# Tuning a minibinder against a bacterial DUF2442 domain-containing protein

The target is a DUF2442 domain-containing protein from bacteria.

Target sequence: MNQTAKKIEELSIVSLTVDEDSLTATISDGRRVSIPVAWFPRLESATLDQLKHFEISPSGYGIHWPDVDEDISIKAFINP

Starting binder sequence: MLSPEELLRLIDIFLFEEFREAFEEVRRSGRPSEERAEALVKEIFRRFEELARRLLEGYPEVREELYPRFRKAFLFYRNRFRKRVAREIA

A model of the two together, with the target as the first chain:
């Protein structure tokens, strides 16, 4: 069994930092991963206040934006 | 043997992906409707109940504690899905 694959299955999003250009997730294994807001057109067109209004799902698997029609899972931050 | 947190995570993953795919179906339909959206909710609820029941049969000692948490997770995703559908129809 691949240890990397096992760790990804157990990983969760601990916190998220948002600015105009990037989403930065802190992962449960200690990594900090930034991805561009521009990858998500509905987030790119949102105001910064709307971007900052997010909810992390019950187990940390996903991020939800109530003001915008966008959901992102931990897979967006952790490439296989 | 899975922990209560790991069991909740399996439910969270299931619900996230099911409701995400359901919303994509509503968006792609070209004719989104509350009737179709509620049919999808019912299908997801049935599968969620089946998964929850199967998971908790393996862990009867924590069933009374965990099932309400699983159902709260379902309600979180269902309520969000309904809001997104309403926005899409409006």
């Amino acid at each position: 069994m691949n240890q990397t694959a096992k760790k990804i299955e157990e990983l969760s999003i601990v916190s998220l930092t948002v600015d105009e250009d990037s989403l930065t997730a802190t992962i449960s294994d200690g990594r900090r991963v930034s991805i561009p807001v521009a990858w998500f057109p509905r987030l790119e067109s949102a105001t910064l206040d709307q971007l900052k209004h997010f909810e992390i799902s019950p187990s940390g698997y996903g991020i939800h934006w109530p003001d915008v029609d966008e959901d992102i899972s931990i897979k967006a931050f952790i490439n296989p | 043997m899975l922990s209560p947190e790991e069991l909740l995570r399996l439910i969270d993953i299931f619900l996230f992906e099911e409701f995400r795919e359901a919303f994509e179906e509503v968006r792609r339909s070209g004719r989104p409707s509350e009737e179709r959206a509620e049919a999808l909710v019912k299908e997801i609820f049935r599968r969620f109940e089946e998964l929850a029941r199967r998971l908790l049969e393996g862990y009867p000692e924590v069933r009374e504690e965990l099932y309400p948490r699983f159902r709260k997770a379902f309600l979180f995703y269902r309520n969000r899905f309904r809001k997104r559908v309403a926005r899409e129809i409006a």

All structures and binding changes described here were predicted by computation, and none was observed in an experiment.

## Helix 1 and the target's S59–Y61 loop

The first mutant, I13V, left computed binding essentially unchanged. In the binder's helix 1, valine rested against the target's Y61 as isoleucine had, so the extra methylene appeared dispensable. The starting design remained the template, the best design so far and the basis for the next mutant.

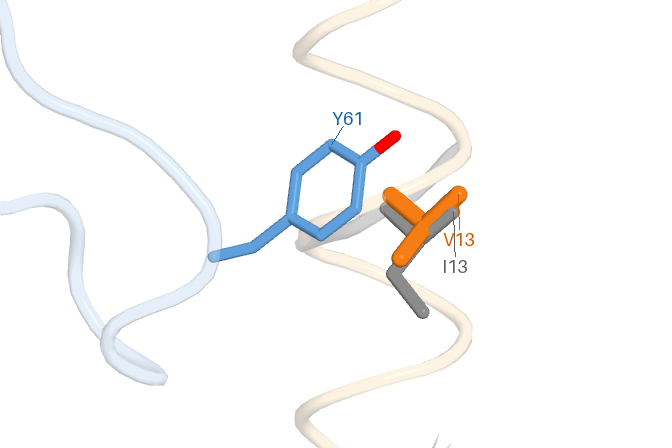
I13V beside target Y61, with the old side chain gray, the new one orange and target residues blue. These views use one predicted model apiece and draw its polar contacts as dashes; some don't hold up in repeat predictions, and the text doesn't count them.

R9L was predicted to be harmless but brought no gain, and was not kept. Arginine had hydrogen-bonded to the target backbone at E9 and L11, whereas leucine only lay against target E10 and S59. Binder D12 traded a hydrogen bond to target S59 for one to the Y61 backbone, so rearranged contacts may have offset the loss.

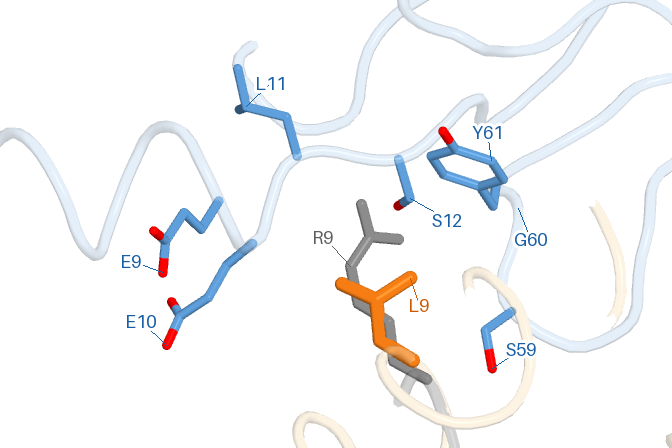
R9L near target E9–S12 and S59–Y61.

## The aromatic contacts and the charged end of helix 3

With R84K, in helix 3, computed binding held steady and the template stood. Lysine gave up arginine's contacts with target D69, but it preserved the salt bridge to D71 and no longer put a positive charge close to target R42.

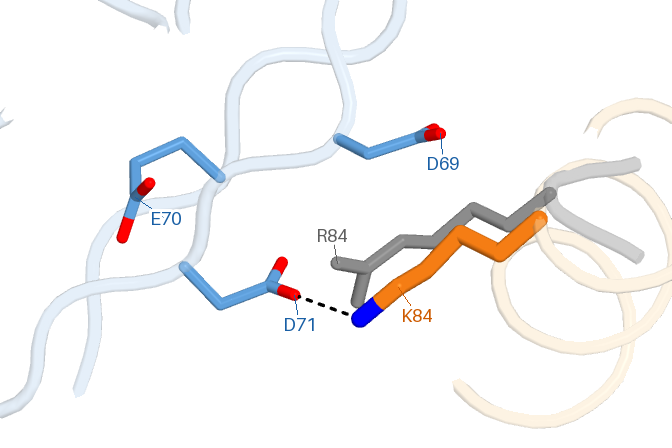
R84K near target D69, E70 and D71.

Computed binding went down sharply for F16Q+F76S. Binder F16 had spread across target Y61, G62, H64 and D71–S73, while F76 had covered P58 and H64. The mutant could not be placed reliably on the target, so its contacts were unknown. Swapping both rings for polar groups probably removed too much nonpolar surface, though neither mutation could be blamed individually.

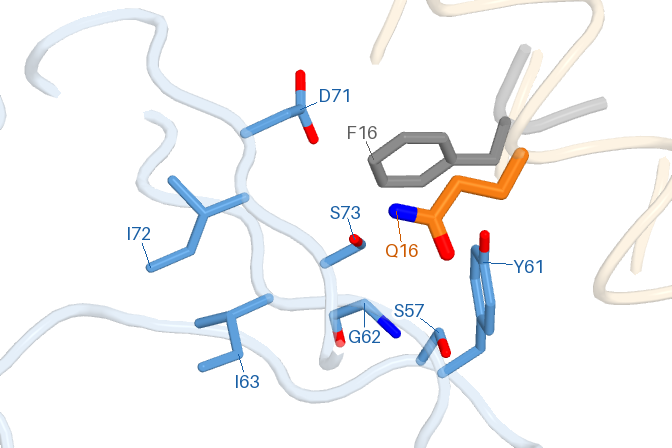
F16Q with target S57, Y61–I63 and D71–S73.

F16M+E88A was predicted to be harmful, and its binding mode was also uncertain. Alanine removed a charge that had sat unfavorably near target D69, and methionine kept position 16 hydrophobic. A flexible chain may have been a poor substitute for a flat ring, but the paired mutations left that unproven. Neither double mutant was kept.

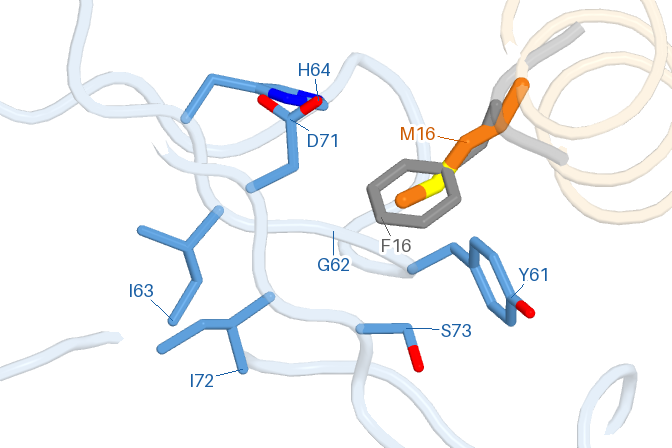
F16M with target Y61–H64 and D71–S73.

For I13G+F76W, computed binding went up by a large margin, and this mutant became the template. Glycine nearly abandoned the contact with target Y61, while tryptophan covered P58 and H64 as phenylalanine had. Binder D12 gained contact with target S57 and a hydrogen bond to the G60 backbone, and binder L10 reached target E9, although some other contacts were lost.

The broader ring may have buried more surface, or the missing side chain may have let helix 1 settle differently. The mutations were never tested apart, so the credit belonged to the pair.

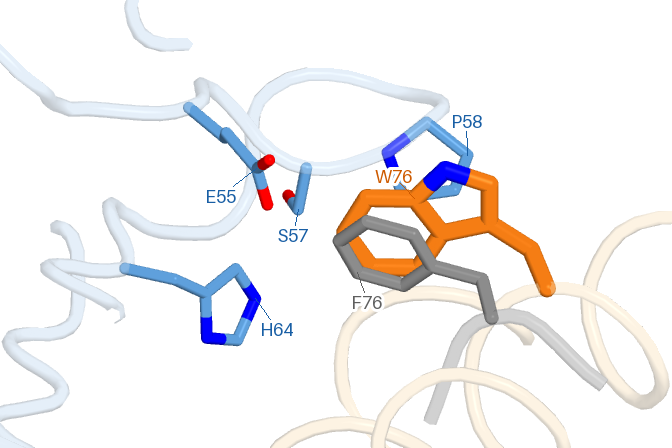
F76W with target E55, S57, P58 and H64.

R84H sent computed binding down and was dropped. In this template, arginine formed salt bridges with target D69 and D71, whereas the shorter, mostly neutral histidine only grazed D69. Binder R87 also lost its hydrogen bond to the target's P66 backbone. The acidic patch had probably lost a charge partner with nothing to replace it.

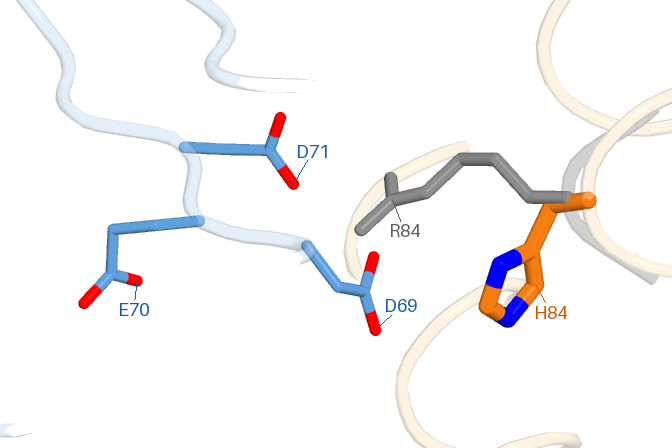
R84H near target D69, E70 and D71.

## The N-terminal part of the binder

L8Y was predicted to be very harmful, so leucine stayed. Leucine had only brushed target S59, while tyrosine pressed against both P58 and S59. Binder D12 regained its hydrogen bond to S59 but lost its contact with S57 and its bond to the G60 backbone, and binder L10 left target E9. The bulky ring may have pushed helix 1 out of position, a reminder that added contact can cost more than it gains.

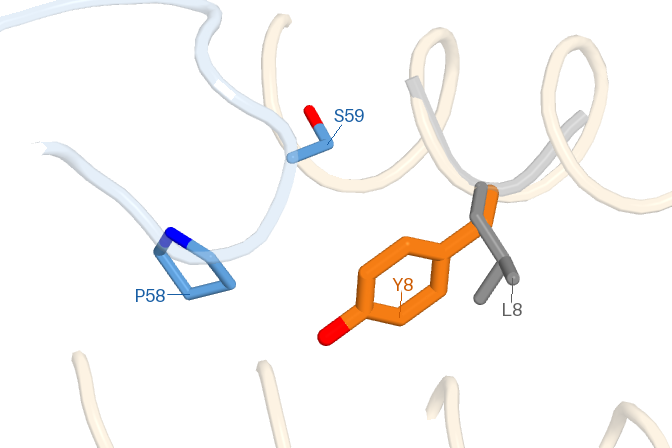
L8Y beside target P58 and S59.

M1I made no real difference to computed binding and was not adopted. Neither residue at the binder's N-terminus had any lasting contact with the target.

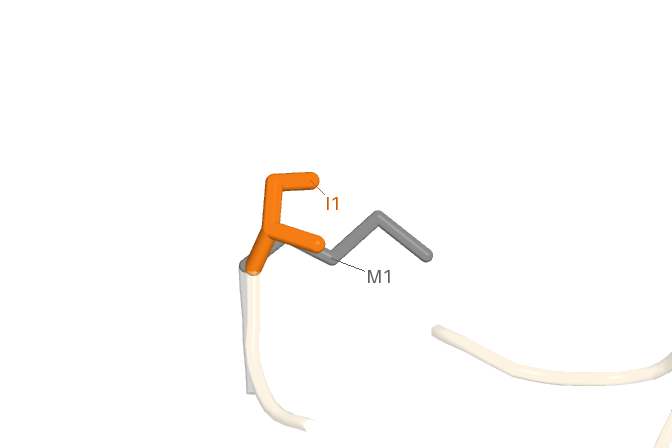
M1I, with no target residue close enough to be drawn.

Computed binding went down with E17Q, and the template kept its glutamate. That side chain had hydrogen-bonded to target Y61 and lain against it, but glutamine hardly reached it. Binder D12 and Y77 also lost contact with target P58. A carboxylate generally accepts a hydrogen bond from tyrosine more strongly than an amide does, which could explain why so small a change mattered.

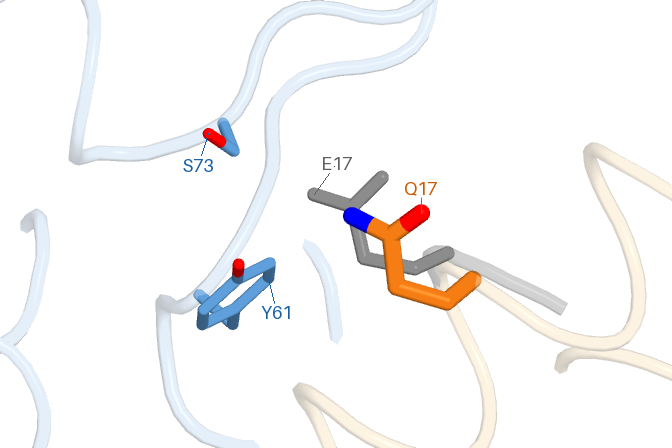
E17Q with target Y61 and S73.

## Around the target's D69 and D71

R87K, in helix 3, was predicted to be neutral and was not carried forward. Lysine lost both arginine's salt bridge to target D69 and its hydrogen bond to the P66 backbone. The contacts did not explain why this cost so little.

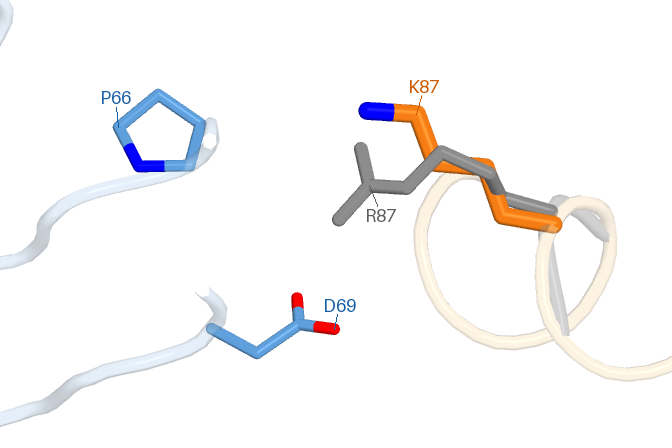
R87K near target P66 and D69.

F23K was predicted to be helpful and gave a new template. In helix 1, phenylalanine had set a nonpolar ring against target D69, whereas lysine formed salt bridges with both D69 and D71. Binder W76 also reached target E55 and S57, while binder R80 let go of H64 and D71. Matching the acidic patch with a positive charge apparently outweighed those losses.

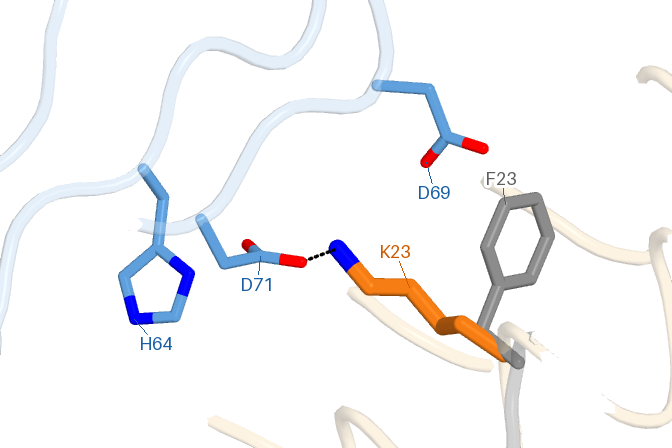
F23K with target H64, D69 and D71.

Computed binding went up with R84S, which joined the template. Serine replaced arginine's salt bridge to target D69 with a hydrogen bond. Binder K23 came to lie against D69, and binder R80 returned to target H64.

The difference from R84H may have reflected context as well as size. Histidine had been tested before K23 was present, when the positive charge at 84 was probably more useful. With K23 pairing with both aspartates, a small hydroxyl could serve D69 and leave the lysine more room.

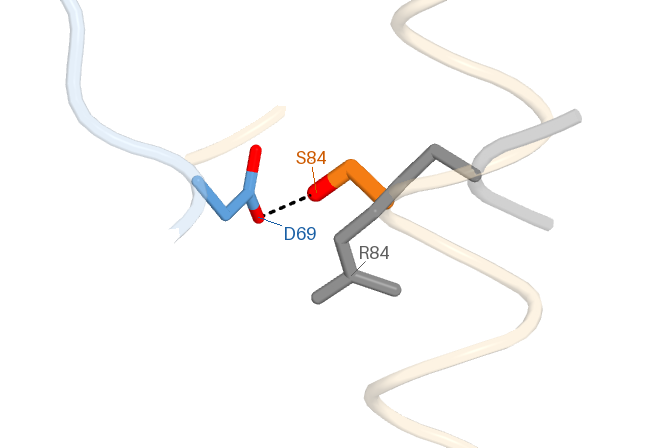
R84S beside target D69.

## The P58 contact and positions outside the interface

K42R left computed binding where it was, and the template was unchanged. This position in the binder's helix 2 did not engage the target with either basic side chain.

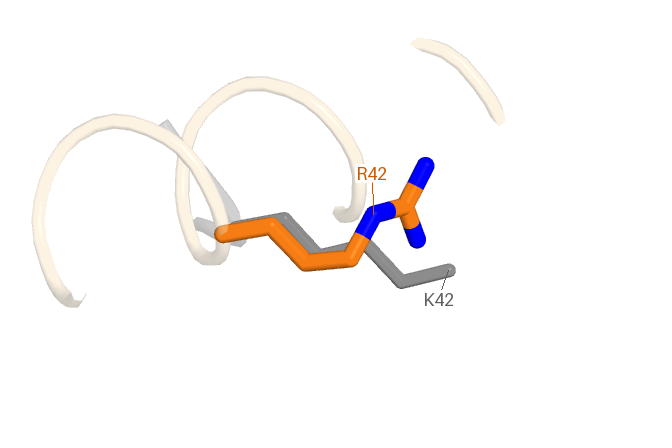
K42R, with no target residue near enough to be shown.

In a binder loop, Y59H was predicted to be harmless, without a gain that justified keeping it. Both tyrosine and histidine stayed clear of the target.

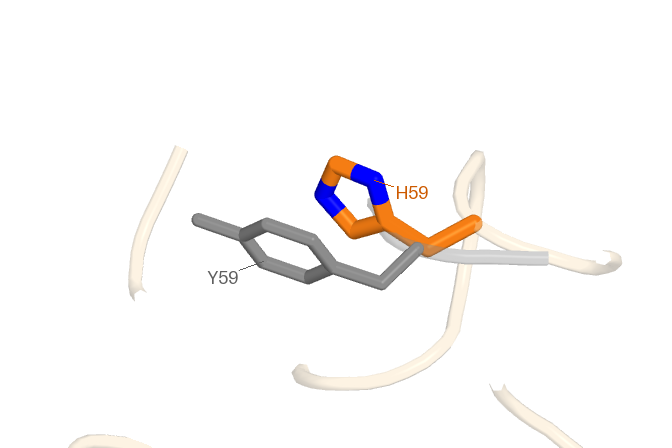
Y59H, with no target residue within drawing distance.

V26L+Y77H brought computed binding down and was set aside. Binder position 26 had no stable target contact before or after, and histidine at 77 still touched target P58. Binder K23 no longer lay against target D69, though binder D12 regained contact with S57. These small shifts did not clearly explain the drop or single out either mutation.

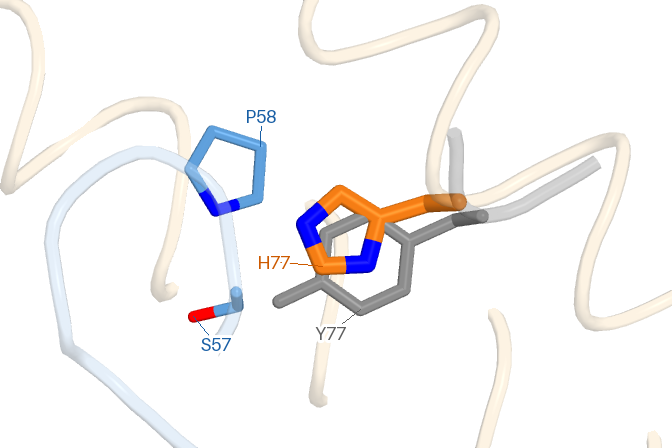
Y77H beside target S57 and P58.

## What the target wants from a binder

The best design carried I13G+F23K+F76W+R84S. Its computed binding was far above that of the starting design, and its interface was modelled with confidence.

Final binder sequence: MLSPEELLRLIDGFLFEEFREAKEEVRRSGRPSEERAEALVKEIFRRFEELARRLLEGYPEVREELYPRFRKAFLWYRNRFRKSVAREIA

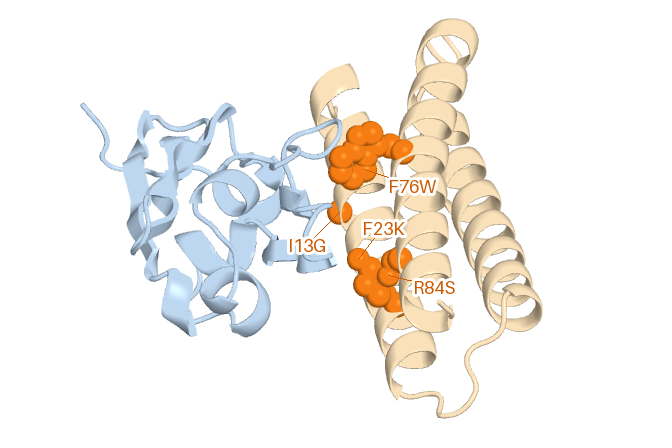
The whole final complex, with the target pale blue, the binder pale orange and side chains that differ from the start as orange spheres.

The predictions favored aromatic side chains at the center of the interface: binder F16 over target Y61, G62 and D71–S73, and binder W76 along target E55–P58, with Y77 also on P58. Tryptophan at 76 was supported only together with glycine at 13. On helix 1, E17 supplied a carboxylate for target Y61, while D12, never mutated, hydrogen-bonded to S57 and the S59–Y61 backbone.

At the target's acidic D69 and D71, the predictions favored lysine at binder position 23 and, with that in place, a small hydrogen-bonding serine at 84. Binder positions 9 and 87 tolerated the substitutions tried, as did the noncontacting positions 1, 42 and 59.

The changes to avoid, as modelled, were a bulky ring at 8, a neutral amide at 17, and histidine at 84 without a compensating charge nearby. Double mutants that replaced F16 or Y77 were also disfavored, although the share of each individual mutation remained unresolved.